# Reshaping a minibinder against an actinomycete thioesterase domain-containing protein

The target was a thioesterase domain-containing protein from Actinomycetes, and the binder was a 93-residue minibinder. All structures and outcomes here were computed, with no binding measurements behind them.

Target sequence: MGGQVSRLWVCLWQSAAMNSIPDWALAVASPLDTKMGLDLTELSAERVVGSIPVEGNQQPFGLLHGGASGVLVETLGSMGALAYGYPDRAGVGVDLNVTHVRGVRSGRVTGTATAVHLGRTIVVYAVEIVDDEGRTTATGRLTCHMTALPGTTPTA

Starting design: DDLDLSGLSAAEKFELLKEFFGLYVEAVKNGDEKARKKYLRLFFQVMKDFLKNIDDNYAALSKKEQFEFEKFVRYMYNQGKGDPEFMKFMESQ

Modelled complex:
């Protein structure tokens, strides 16, 4: 009787435990992110990982729309900024840059936002987007200005 | 009591997992302990069967279903992490 514990299952379950998304983050999912099929798999101030499908996000000739990658950069950077400032502050995007280097026709693209700078007023994230084969499809940057969360009062 | 899962495809078993886990989550939200225990027991039967041959079952899912299954694993952890009975079972697999 070989293989009582699957490496696949252990990896999936341990990854879910180690990279669980906080309940507050699940509650703030935006309608745009939902429409685009965002799947957020890792969230911290220093690192954010999420993916979107090509299906439903194509440009007219069947490739992933460049703007969809732009939304992914914006969302991952903004979620990182929120993780950094929560519960008192959030980041408002003030500069978004994306350079597209490879088209994607099917599957998903996965973005990884990594903090470049986590300051009191300004935060910056670098984002790399890859296809299912790990090839870079886009690279980008989001700069956010940190501001008070709407309708919140900092706890003492 | 005991479910007969013979003849069900991996996809059909995955649909049952989602159904029973969803009912379990609803029971927890409603504070319905009888329903919680009932649907958790049903969920455990399907989950145990699915995990027994997880590599084959996962491979038999479509690419889209594989993604949804991975997402479901994270959902299960997030929804069930506060329930010792759920965690004891899942951690034992």
């Amino acid at each position: 009787m070989g293989g009582q514990v699957s490496r696949l299952w252990v990896c999936l379950w341990q990854s879910a435990a180690m990279n669980s998304i906080p309940d507050w983050a699940l509650a703030v999912a935006s309608p745009l992110d939902t429409k685009m099929g965002l799947d957020l798999t890792e969230l911290s101030a220093e690192r954010v990982v999420g993916s979107i499908p090509v299906e439903g996000n194509q440009q007219p000739f069947g490739l992933l729309h460049g703007g969809a990658s732009g939304v992914l950069v914006e969302t991952l950077g903004s979620m990182g900024a929120l993780a950094y400032g929560y519960p008192d502050r959030a980041g408002v995007g003030v500069d978004l840059n994306v350079t597209h280097v490879r088209g994607v026709r099917s599957g998903r693209v996965t973005g990884t936002a990594t903090a470049v700078h986590l300051g009191r007023t300004i935060v910056v994230y670098a984002v790399e987007i890859v296809d299912d084969e790990g090839r870079t499809t886009a690279t980008g940057r989001l700069t956010c200005h940190m501001t008070a969360l709407p309708g919140t009062t900092p706890t003492a | 009591d005991d479910l007969d899962l013979s003849g069900l495809s991996a996809a059909e078993k995955f649909e049952l997992l989602k159904e029973f886990f969803g009912l379990y989550v609803e029971a927890v939200k409603n504070g319905d302990e009888k329903a919680r225990k009932k649907y958790l027991r049903l969920f455990f039967q399907v989950m145990k069967d699915f995990l027994k041959n997880i590599d084959d079952n996962y491979a038999a899912l479509s690419k889209k279903e594989q993604f949804e299954f991975e997402k479901f694993v994270r959902y299960m952890y997030n929804q069930g992490k506060g329930d010792p009975e759920f965690m004891k079972f899942m951690e034992s697999q």

The binder engaged the target through helices 2, 3 and 4. Its Met47, Leu51 and Ile54 gathered around target Trp9, and its Tyr77, Phe86 and Met87 around target Trp13, with binder Val73 and Met90 touching both rings. Binder Phe67 and Arg74 met a polar patch around target Asp39, while binder Asp55 hydrogen-bonded to target Ser6. Each candidate carried one or more swaps in the binder and was compared with the baseline, the best design up to that point.

## 1. Leu51 to Ala and Tyr77 to Phe

Swapping Leu51 to Ala and Tyr77 to Phe left the candidate about level with the baseline, so neither was kept. The short alanine lost contact with target Trp9, while phenylalanine preserved the packing against target Trp13, Ala16, Ala17 and Ser20. Neither the leucine contact nor the tyrosine hydroxyl seemed essential.

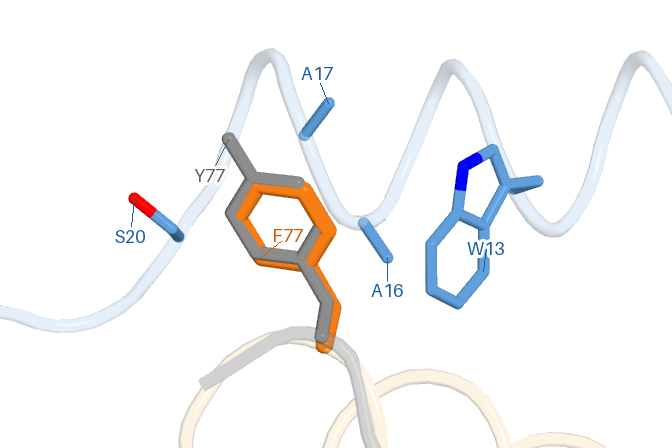
Binder Tyr77 to Phe, with the old side chain gray, the new one orange, and target Trp13, Ala16, Ala17 and Ser20 blue. These views use one predicted model apiece and draw its polar contacts as dashes; some don't hold up in repeat predictions, and the text doesn't count them.

## 2. Arg74 to Ser and Glu91 to Leu

The calculation disfavored Arg74 to Ser with Glu91 to Leu. Arginine had formed a salt bridge with target Asp39 and rested against target Ala16 and Thr41, whereas glutamate had only grazed target Trp13. The candidate could not be placed reliably. Losing arginine's charge and reach was the likelier cause, though the swaps were not separated.

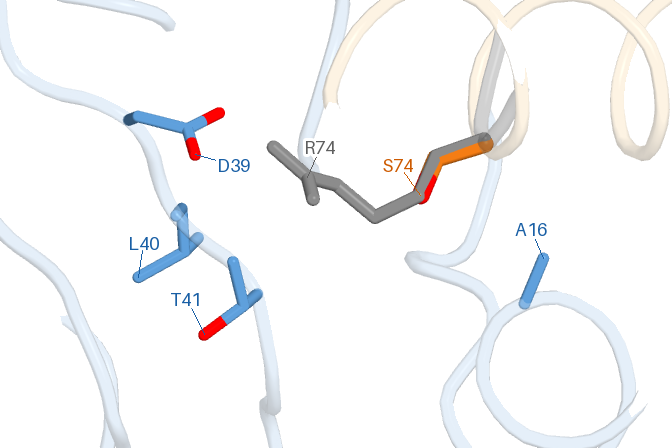
Binder Arg74 to Ser, overlaid on the earlier pose, with target Ala16, Asp39, Leu40 and Thr41.

## 3. Val73 to Leu

Val73 to Leu made little difference to the calculation and was not kept. The longer side chain held target Trp9 and Leu12 but lost Trp13. Elsewhere, binder Tyr58 replaced Phe69 against target Leu12. The binder also gained contacts with target Asn19 and Asp23, while its Tyr77 and Met87 lost some packing. Gains and losses apparently balanced.

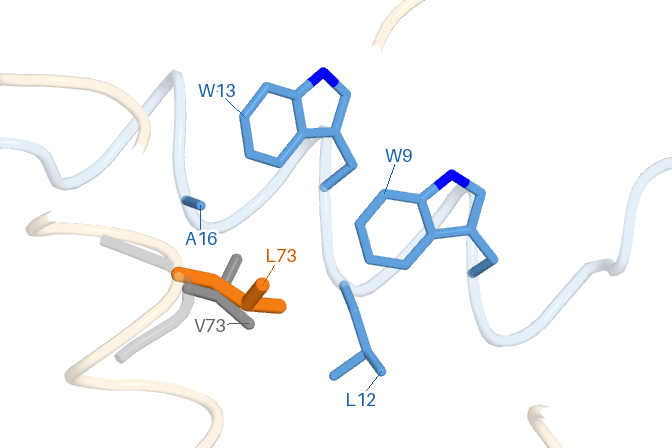
Binder Val73 to Leu beside target Trp9, Leu12, Trp13 and Ala16.

## 4. Phe67 to Glu and Asn78 to Trp

With Phe67 to Glu and Asn78 to Trp, the candidate scored below the baseline. Phenylalanine had lain against target Asp39 and Arg108, and asparagine had brushed target Ser20, Ile21 and Leu26. No dependable pose emerged, so repulsion between glutamate and target Asp39, or crowding by tryptophan, remained conjecture.

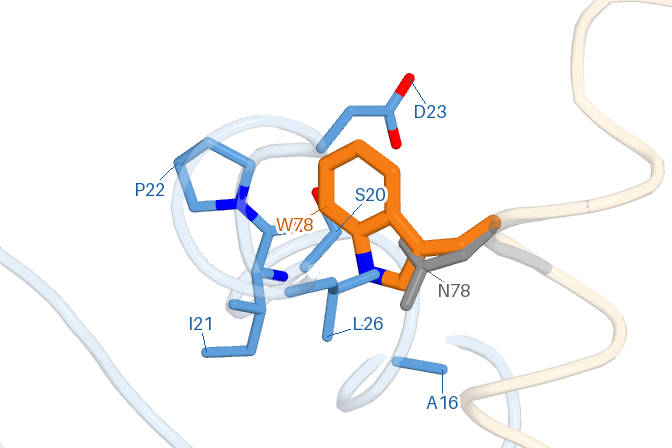
Binder Asn78 to Trp, overlaid on the earlier pose, near target Ser20, Ile21, Asp23 and Leu26.

## 5. Phe14 to Leu

Phe14 to Leu scored much like the baseline, which stayed in place. Neither side chain at this helix 1 position made lasting contact with the target, consistent with the lack of change.

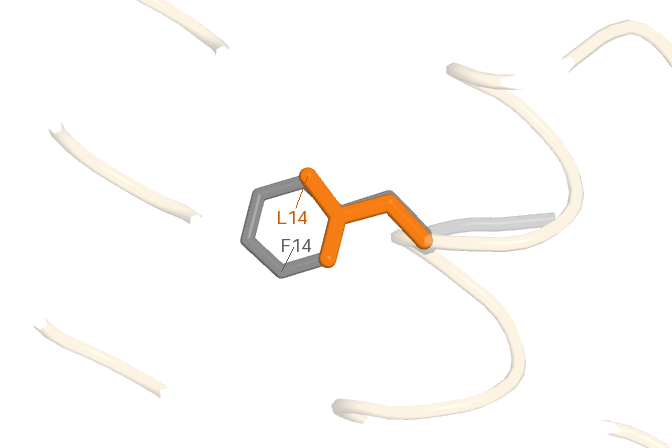
Binder Phe14 to Leu, with no target residue close enough to draw.

## 6. Phe67 to Tyr

Phe67 to Tyr improved the modelled interface and became the baseline. The ring on helix 3 still packed against target Asp39 and Arg108, and the residue now hydrogen-bonded to both. A tyrosine hydroxyl can both donate and accept hydrogen bonds, which probably suited this pair of opposite charges.

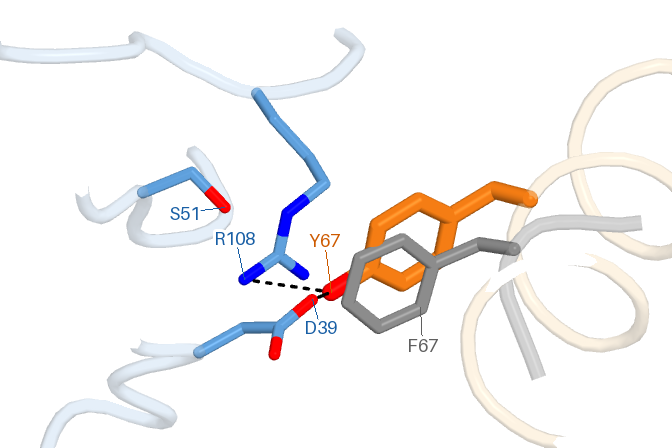
Binder Phe67 to Tyr beside target Asp39, Ser51 and Arg108.

## 7. Val73 to Leu

On the baseline carrying Tyr67, Val73 to Leu was disfavored. Leucine again lost target Trp13, and binder Tyr58 replaced Phe69 against target Leu12. Binder Arg74 gained target Asn19, while binder Tyr77 lost target Ala16. The hydrogen bond to target Asp23 gained in candidate 3 did not appear, but the contacts gave no firm explanation for the different outcome.

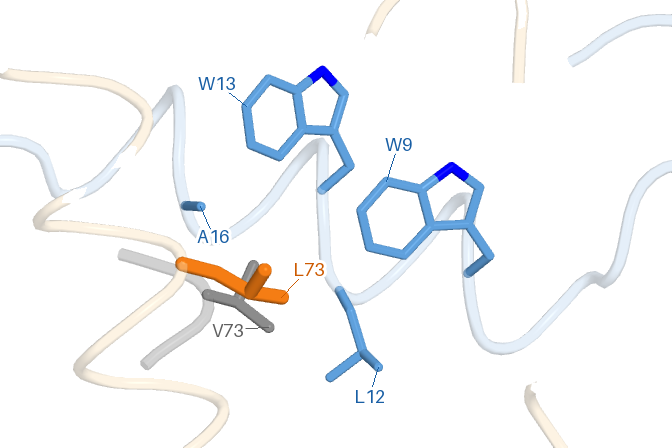
Binder Val73 to Leu with target Trp9, Leu12, Trp13 and Ala16.

## 8. Tyr67 to Glu and Met76 to Ile

After Tyr67 to Glu and Met76 to Ile, the modelled interface deteriorated sharply. Glutamate kept none of tyrosine's contacts, and target Asp39 also lost its salt bridge with binder Arg74 and its packing with binder Lys71. Placing one carboxylate near another may have unsettled the whole patch. New contacts, from isoleucine to target Trp13 and from binder Asn78 to target Ser20 and Ile21, did not compensate.

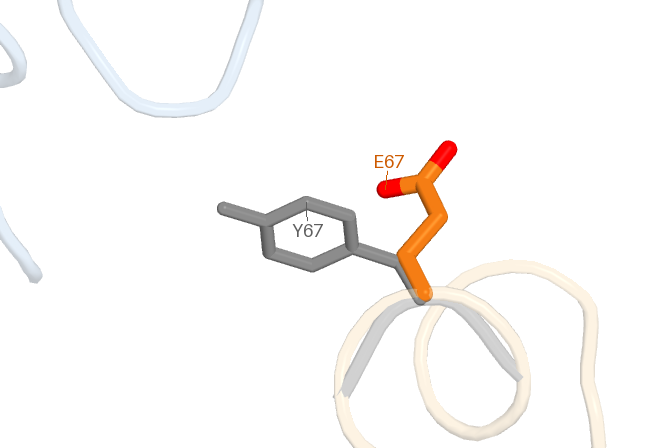
Binder Tyr67 to Glu, with the old binder overlaid on the new pose and no target residue near enough to draw.

## 9. Asp55 to Ile and Tyr67 to Phe

Asp55 to Ile with Tyr67 to Phe scored below the baseline. Isoleucine gave up the hydrogen bond to target Ser6 and only skimmed target Leu8, which binder Ile54 now contacted. Phenylalanine lost hold of target Asp39 and Arg108. Both swaps removed hydrogen bonds, so either could have contributed.

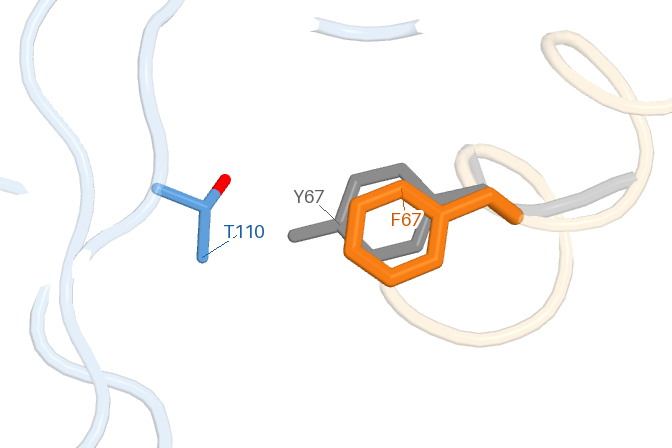
Binder Tyr67 to Phe near target Thr110, with the old binder overlaid on the new pose.

## 10. Leu61 to Phe and Asn78 to Ser

Leu61 to Phe with Asn78 to Ser was favored by the calculation, and both were carried forward. Binder position 61, in a loop, had no persistent target contact before or after. On helix 3, serine shed asparagine's faint contacts with target Ser20 and Ile21. The contacts did not explain the gain.

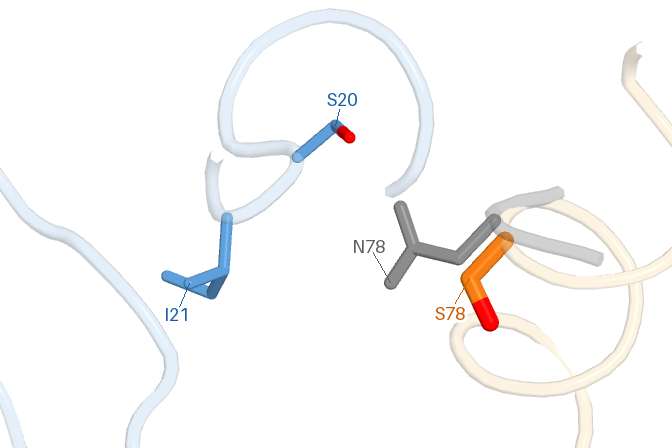
Binder Asn78 to Ser beside target Ser20 and Ile21.

## 11. Leu51 to Phe and Tyr67 to Lys

Combining Leu51 to Phe with Tyr67 to Lys gave a candidate that scored far below the baseline. Its placement on the target was uncertain. Lysine removed the ring and hydroxyl that had engaged target Asp39 and Arg108, and might have repelled that arginine. Phenylalanine might also have crowded target Trp9, where leucine had fitted.

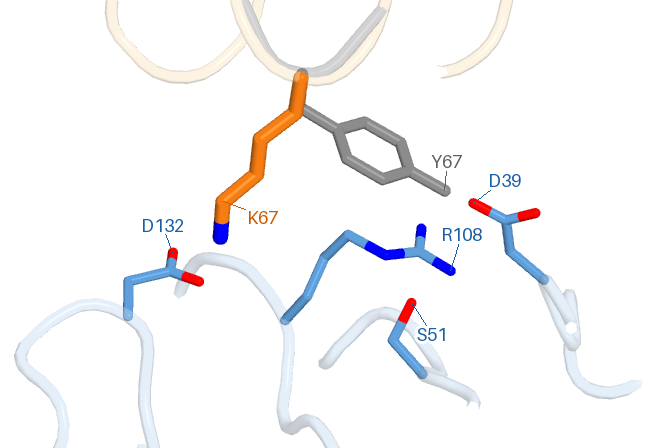
Binder Tyr67 to Lys, overlaid on the earlier pose, with target Asp39, Ser51, Arg108 and Asp132.

## 12. Tyr58 to Phe and Val73 to Leu

Tyr58 to Phe together with Val73 to Leu was disfavored. Phenylalanine on helix 2 kept target Leu8 and added Leu12, while the new leucine lost target Trp13. Shifts at binder Phe69, Arg74 and Tyr77 repeated those of candidate 7, suggesting that leucine drove the rearrangement.

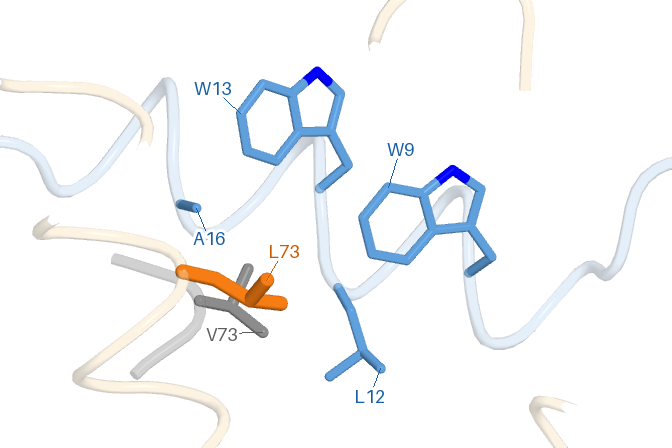
Binder Val73 to Leu among target Trp9, Leu12, Trp13 and Ala16.

## 13. Tyr58 to Phe

Alone, Tyr58 to Phe roughly matched the baseline and was not adopted. Either ring rested against target Leu8, so the hydroxyl appeared dispensable. This pointed to leucine, alone or in combination, as the liability in candidate 12.

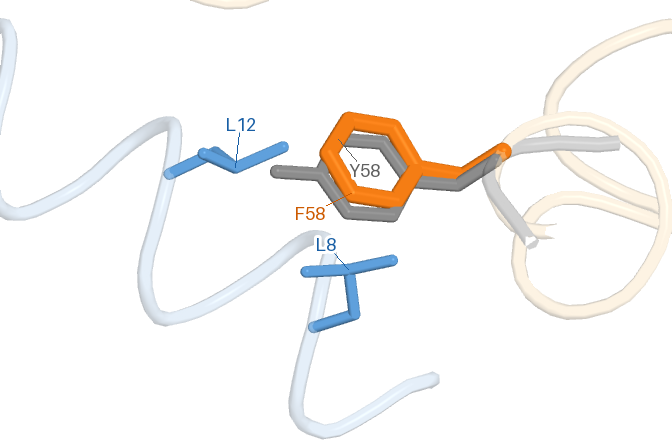
Binder Tyr58 to Phe beside target Leu8 and Leu12.

## 14. Val73 to Leu and Gln79 to Ala

Val73 to Leu with Gln79 to Ala scored above the baseline and replaced it. Leucine again lost target Trp13, with the familiar shifts around target Leu12 and Asn19. This time binder Tyr75 gained packing against target Leu26, which alanine also touched lightly where glutamine had made no stable contact. The smaller side chain may have let helix 3 settle differently around leucine, but alanine was never tried alone.

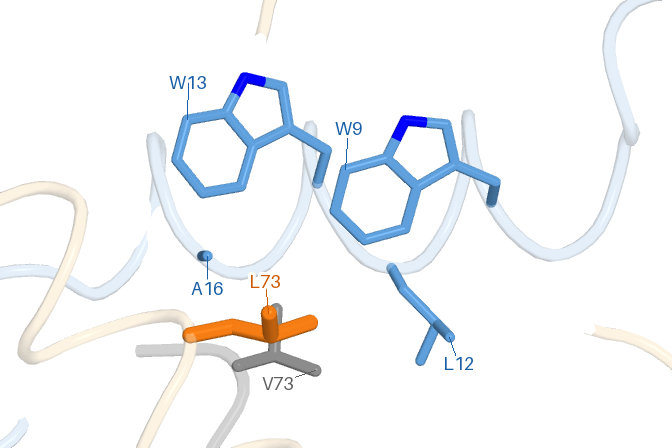
Binder Val73 to Leu next to target Trp9, Leu12, Trp13 and Ala16.

## 15. Phe14 to Leu and Tyr58 to Phe

Phe14 to Leu with Tyr58 to Phe was essentially neutral, and the baseline stood. Binder position 14 stayed out of the interface, and the new ring retained target Leu8 and Leu12. Binder Leu73 picked up target Trp13 without evident benefit.

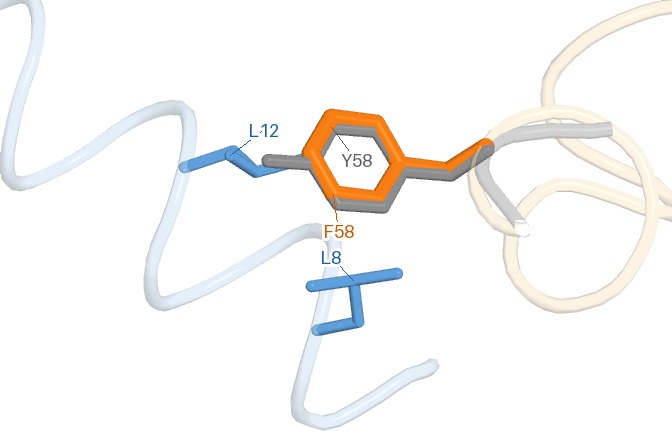
Binder Tyr58 to Phe with target Leu8 and Leu12.

## 16. Lys18 to Gln and Tyr58 to Phe

Pairing Lys18 to Gln with Tyr58 to Phe brought no appreciable change, and neither was kept. Binder position 18, on helix 1, formed no lasting target contact in either form, and phenylalanine reproduced tyrosine's packing against target Leu8 and Leu12.

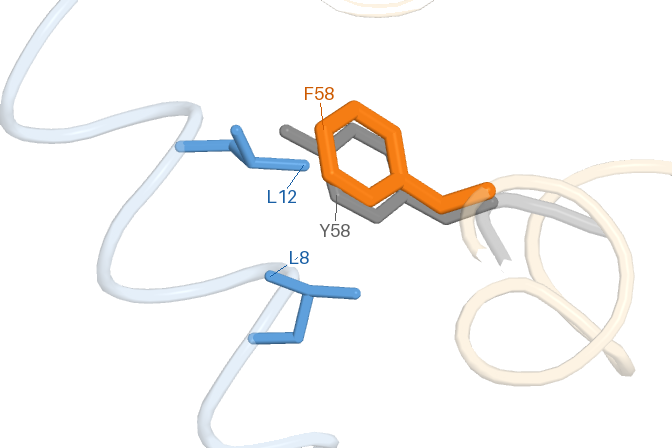
Binder Tyr58 to Phe near target Leu8 and Leu12.

## 17. Phe14 to Leu and Phe44 to Met

Phe14 to Leu with Phe44 to Met scored on a par with the baseline, which was retained. These positions, on helices 1 and 2, did not consistently touch the target before or after the swaps.

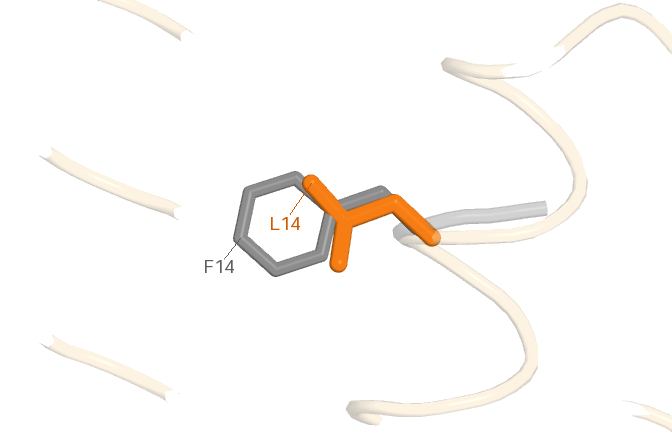
Binder Phe14 to Leu, with no target residue within drawing distance.

## The resulting design

Candidate 14 was the best overall, scoring far above the starting design with a confidently predicted interface. It carried Leu61 to Phe, Phe67 to Tyr, Val73 to Leu, Asn78 to Ser and Gln79 to Ala. In this model, binder Ser78 hydrogen-bonded to the backbone of target Ile21 and touched target Leu26, contacts absent when serine was introduced.

Final sequence: DDLDLSGLSAAEKFELLKEFFGLYVEAVKNGDEKARKKYLRLFFQVMKDFLKNIDDNYAAFSKKEQYEFEKFLRYMYSAGKGDPEFMKFMESQ

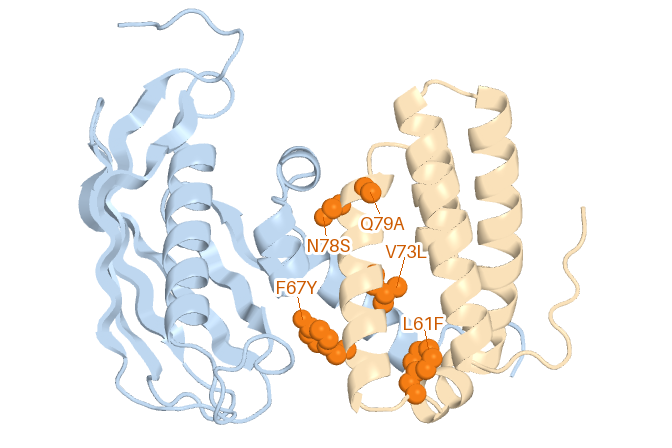
The final complex, with the target pale blue, the binder pale orange and side chains that differ from the start as orange spheres.

## What the predictions favored

The favored designs covered target Trp9, Leu12 and Trp13 with largely hydrophobic side chains, including binder Met47, Leu51, Leu73, Tyr77, Phe86, Met87 and Met90. Tyrosine or phenylalanine served at binder position 58, and apparently at 77. Leucine at binder position 73 depended on context, and was favored only alongside Ala79, with small residues at 78 and 79 near target Leu26.

The clearest preference was for tyrosine at binder position 67, offering a ring and a hydroxyl to target Asp39 and Arg108. Paired swaps also supported keeping the long, positive binder Arg74 for target Asp39 and, less certainly, the hydrogen-bonding binder Asp55 for target Ser6. The predictions argued against stripping away these polar contacts, and above all against glutamate or lysine at binder position 67, although each was tried only with a second swap.